How can a small protein cover a surface where exposed leucine, valine and alanine side chains lie beside charged ones? That is the chemical problem at this site on a PTS EIIB type-4 domain-containing protein from Lactobacillales. The binder is a 79-residue minibinder that meets it with three helices and an acidic loop. All structures and binding effects described here are predicted by computation, and none is measured in a laboratory.

Target sequence: MTVVGARIDNRLLHGIVATSWAPRSNANRVMVIDDEVADNPVEKQAMRLGRPTGMATSIISRRVALENFKKHKYDRQRVFIVSKTPEVFLDLINSGVKISELILGGTLTYEGAIKVTNRAYIKKEQLSVYQQILDKECTIISQYVPNDKKIDVSKFIKRSE

Starting binder: SSAYDALRRITLRLQERLEEDGDGDDDDEEDDGVDVAEFFRNLDKIPKDVVKKMARIVIGQLSDPDDFRAATRAYEQLQ

Each mutant is made from, and compared with, the best design so far, called the template. Substitutions always refer to the binder.

What happens with L18E in the first helix, D25H in the acidic loop and M54W in the third helix?

The combination is predicted to weaken binding and is dropped. In the template, Leu18 rests against target Leu49 and Arg51, Asp25 grazes target Thr57, and Met54 covers target Ala46. The mutant cannot be placed reliably on the target, so its contacts offer no explanation.

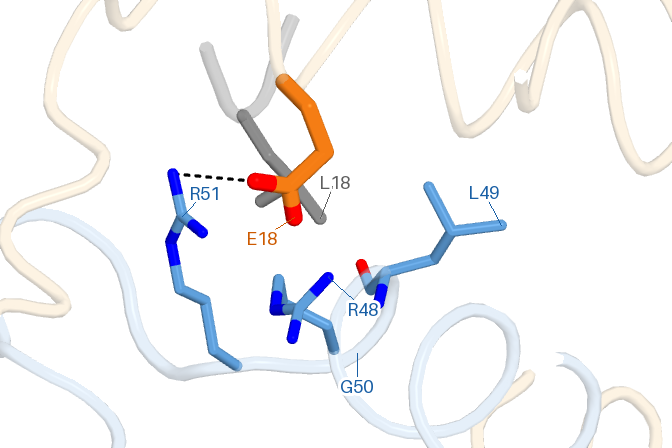
L18E is shown with the old side chain in gray, the new one in orange, and target Arg48, Leu49, Gly50 and Arg51 in blue. Throughout, dashed lines are the polar contacts of just the one model drawn; some don't hold up in repeat predictions, and the text doesn't count them.

What does V50E do in the third helix?

Predicted affinity rises sharply, and this mutant becomes the template. Glutamate keeps valine's contact with target Val42 and adds a hydrogen bond to target Asn40. Elsewhere, binder Glu29 gains a salt bridge to target Lys44, while binder Lys53 loses one to target Glu43. These changes do not clearly account for so large a gain.

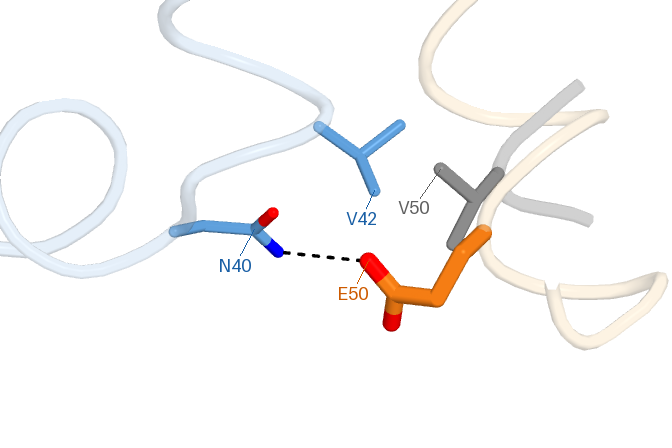
V50E is shown beside target Asn40 and Val42.

How do E29I in the loop and K53V in the third helix fare together?

Predicted affinity holds steady, so the template stays. Ile29 trades salt bridges with target Lys44 and Arg48 for packing against both and against target Ile59, while Val53 touches target Glu43 as lysine did. Binder Glu50 loses its hydrogen bond to target Asn40, which suggests that bond is dispensable.

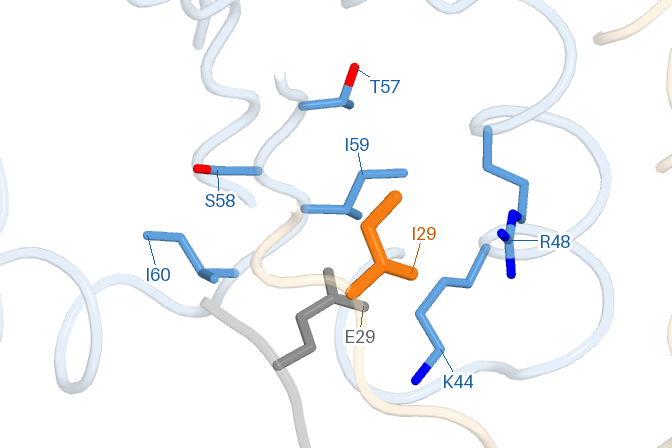
E29I is shown with target Lys44, Arg48 and Thr57 through Ile60.

What comes of D32H, further along the loop?

It ranks level with the template and is not kept. Neither aspartate nor histidine makes a lasting contact with the target, which probably explains the indifference.

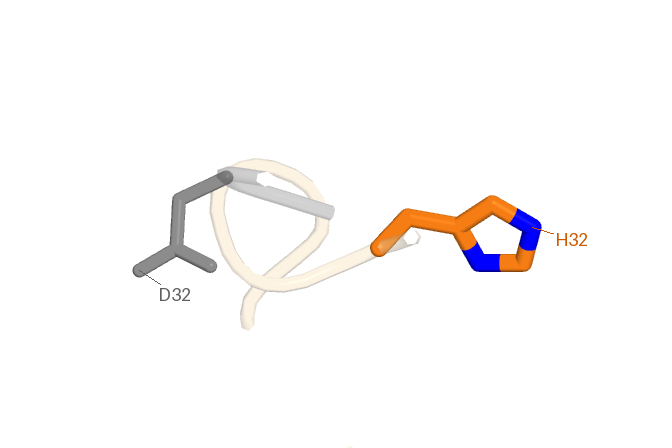
D32H is shown with the old binder laid onto the new pose and no target residue near enough to draw.

How does the loop respond to E29M?

Predicted binding is essentially unchanged, and the template stands. Methionine lies against target Arg48 but cannot form glutamate's salt bridges to it or to target Lys44. Such exposed charge pairs compete with water and may contribute little.

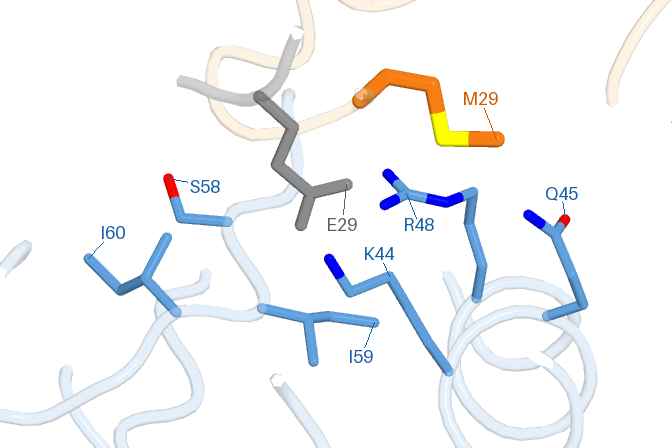
E29M is shown with target Lys44, Gln45, Arg48 and Ser58 through Ile60.

What if D28Y and E29W in the loop are combined with E50I?

This mutant ranks far lower and is discarded. Asp28 forms salt bridges with target Arg29 and Lys73 and hydrogen bonds with target Ser58 and Tyr74, whereas tyrosine finds no stable partner. Trp29 only brushes target Ile59, and Ile50 touches target Val42 without bonding to target Asn40. Losing the Asp28 network is a plausible cause, though the three effects cannot be separated.

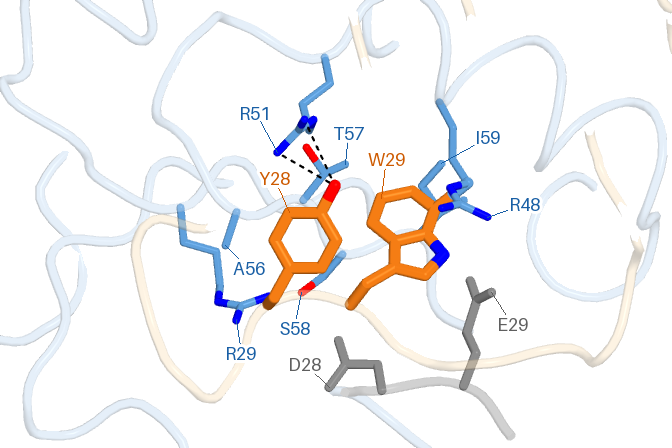
D28Y and E29W are shown near target Arg29, Arg48, Ser58 and Ile59, with the old binder laid onto the new pose.

What is the effect of F39A in the second helix?

It is predicted to impair binding severely, so phenylalanine stays. The ring lies across target Val42 and Gln45, and alanine keeps neither contact. This part of the target helix appears to need more nonpolar bulk than a methyl group offers.

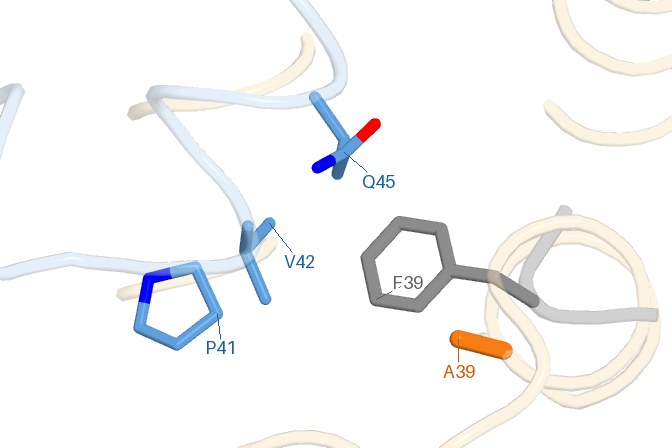
F39A is shown with target Pro41, Val42 and Gln45.

How does the third helix take K53M with M54G?

Predicted affinity falls, and neither substitution is kept. Met53 preserves the contact with target Glu43, but Gly54 hardly reaches target Val42 and Ala46, which Met54 covers. Glycine removes packing and tends to destabilize helices, making it the likelier cause.

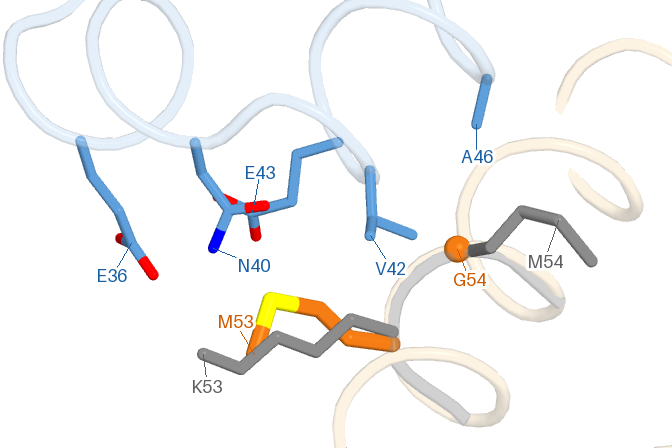
K53M and M54G are shown with target Glu36, Asn40, Val42, Glu43 and Ala46.

What follows from L18P in the first helix?

The mutant ranks about the same, and leucine is retained. Proline gives up packing on target Leu49 and a backbone hydrogen bond to target Arg51, which it now only skims. The binder shifts, however, and its Arg17 forms hydrogen bonds with both residues, perhaps compensating.

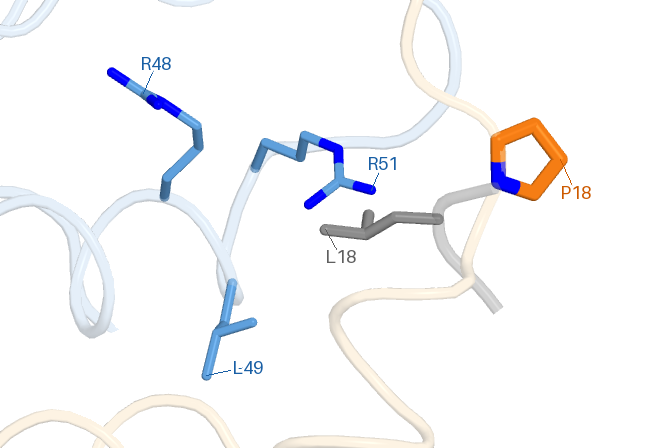
L18P is shown with target Arg48, Leu49 and Arg51.

What do D23V in the loop and V36A in the second helix do together?

They are predicted to improve binding, and both enter the template. Position 23 exchanges a backbone hydrogen bond to target Arg51 for packing against target Gly54 and Met55. Position 36 grazes target Gln45 either way. Valine may suit the uncharged patch better than aspartate, although neither substitution is tested alone.

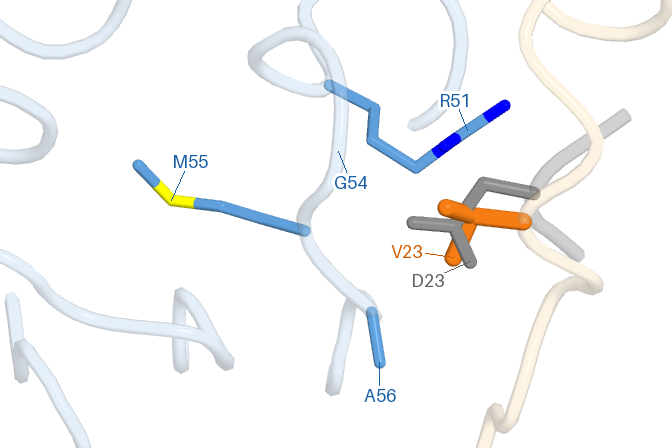
D23V is shown with target Arg51, Gly54, Met55 and Ala56.

Where does a mutant with D27L and E29K in the loop, plus F39M, rank?

It ranks higher, and all three substitutions carry forward. In the template Asp27 has no settled partner, whereas Leu27 lies against target Arg29, Tyr74 and Gln77. Position 29 makes no lasting contact before or after. Met39 keeps the contacts with target Val42 and Gln45 and also reaches target Pro41. Broader packing at either 27 or 39 could explain the gain.

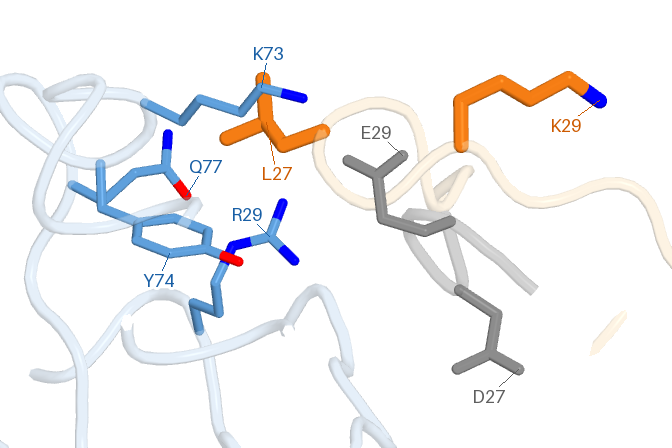
D27L and E29K are shown with target Arg29, Lys73, Tyr74 and Gln77, with the old binder laid onto the new pose.

What about M39I in the second helix?

Predicted affinity barely moves, and methionine stays. Isoleucine holds target Pro41 but releases target Val42 and Gln45. Meanwhile binder Phe40 reaches target Ala46 and binder Asp31 pairs with target Arg48, possibly offsetting the loss.

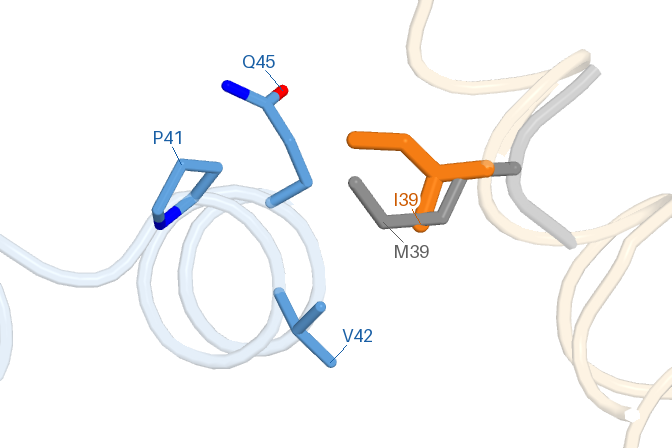
M39I is shown with target Pro41, Val42 and Gln45.

How does V34I, late in the acidic loop, compare?

It ranks alongside the template and is not adopted. Isoleucine keeps valine's contact with target Gln45 and extends to target Pro41, but the extra carbon seems to add little.

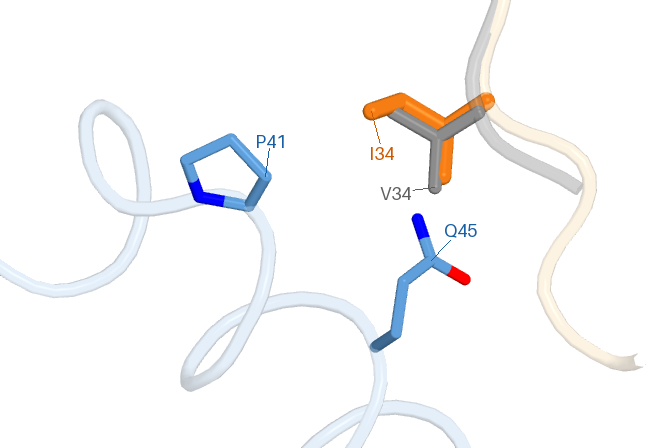
V34I is shown beside target Pro41 and Gln45.

What results from I46V, in the loop before the third helix?

No real change in binding is predicted, so isoleucine remains. Both branched side chains rest on target Val42, and the shorter one apparently suffices.

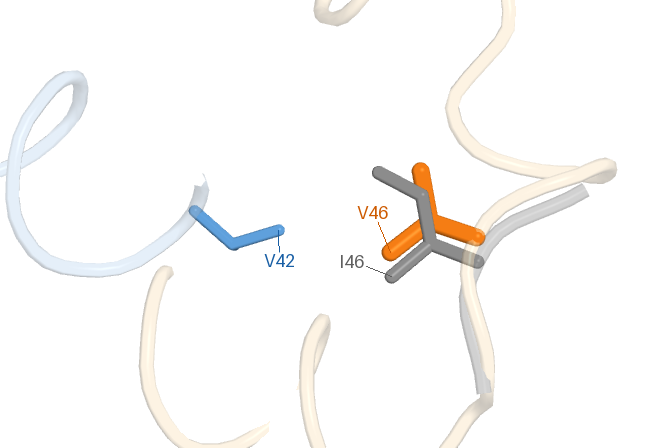
I46V is shown beside target Val42.

What happens when L14K and D21W in the first helix accompany M39T?

The trio is predicted to diminish binding and is set aside. Lys14 still touches target Leu49. Trp21 lies on target Thr53, giving up aspartate's salt bridge to target Arg51 and hydrogen bond to the backbone of target Gly54. Thr39 hydrogen bonds to target Gln45 but loses target Pro41 and Val42. The losses at 21, 39 or both may be responsible.

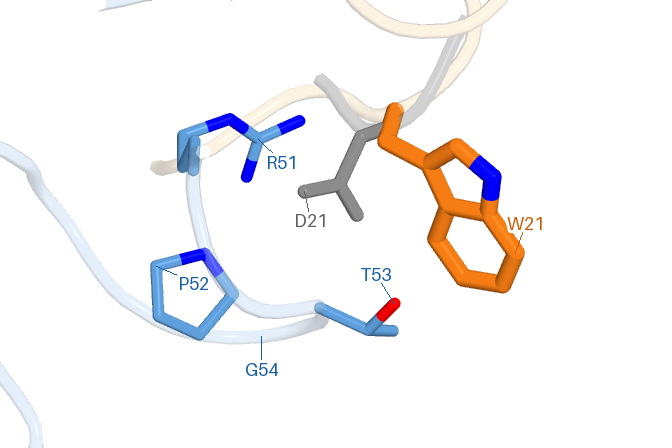
D21W is shown with target Arg51, Pro52, Thr53 and Gly54.

What does L14S do on its own?

Predicted affinity stays about level, and the template is unchanged. Serine contacts target Leu49 as leucine does, suggesting that this first-helix position does not need a large nonpolar side chain.

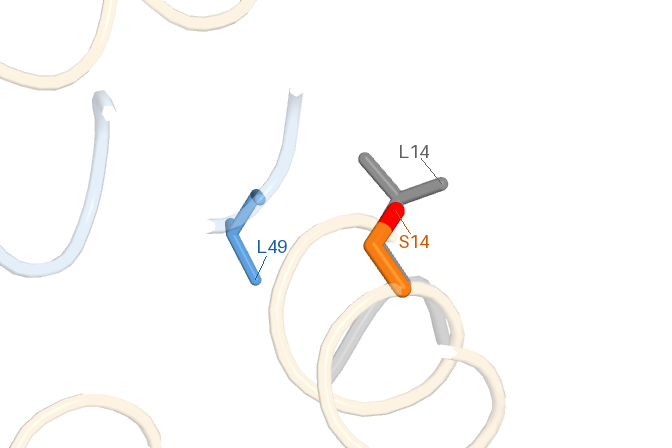
L14S is shown beside target Leu49.

How does the charge reversal E50K fare in the third helix?

It ranks about even and is not kept. Lysine loses the hydrogen bond to target Asn40 and most contact with target Val42. It also removes a negative charge near target Glu43, which now pairs with binder Lys53, so the effects may cancel.

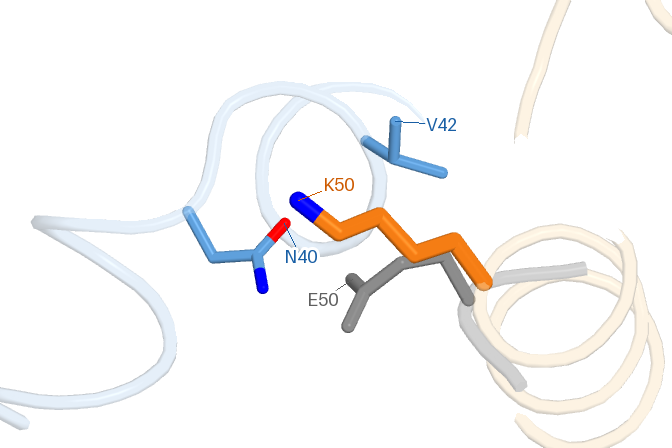
E50K is shown with target Asn40 and Val42.

What is the effect of D26E in the acidic loop?

Predicted binding is much the same, and aspartate stays. Neither acid engages the target steadily, so the added length probably has nothing to act on.

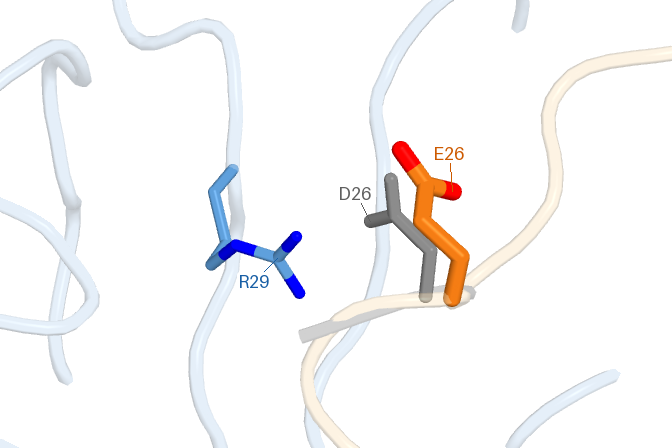
D26E is shown near target Arg29.

The best design overall carries D23V, D27L, E29K, V36A, F39M and V50E, and its predicted affinity is far above that of the start.

Final binder: SSAYDALRRITLRLQERLEEDGVGDDLDKEDDGVDAAEMFRNLDKIPKDEVKKMARIVIGQLSDPDDFRAATRAYEQLQ

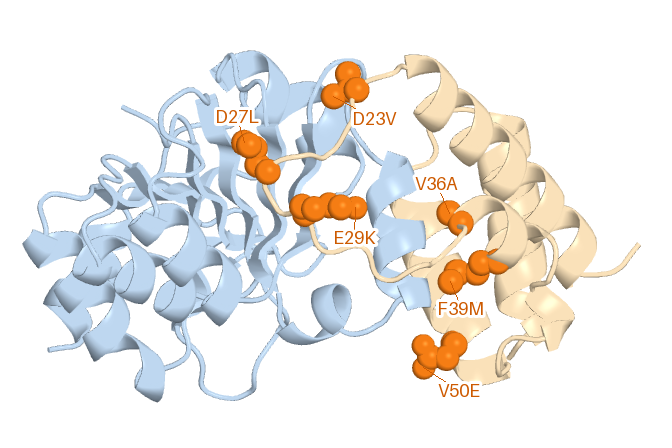
The final complex is shown with the target in pale blue, the binder in pale orange, and side chains that differ from the start as orange spheres.

What, then, does this target want from a binder?

The predictions favor nonpolar cover along the target helix from Pro41 to Leu49, supplied by binder Met39, Phe40, Met54 and Ile57. The clearest need is at binder position 39, where phenylalanine, methionine and isoleucine all serve and alanine is costly. In the binder's loop, the favored pattern is nonpolar Val23 and Leu27 beside Asp28, which pairs with target Arg29, while binder Asp21 pairs with target Arg51. Support for these four comes only from combined substitutions. At binder position 50, glutamate ranks far above valine and lysine does about as well as glutamate, so a long polar side chain may matter more than the sign of its charge.

The predictions also argue, less firmly, against threonine at binder position 39, glycine or tryptophan at 54, and aromatic replacements for binder Asp21 and Asp28, each seen only alongside other substitutions. Binder positions 14, 26, 29, 32, 34 and 46 tolerate the single substitutions tried and appear to leave more room for choice.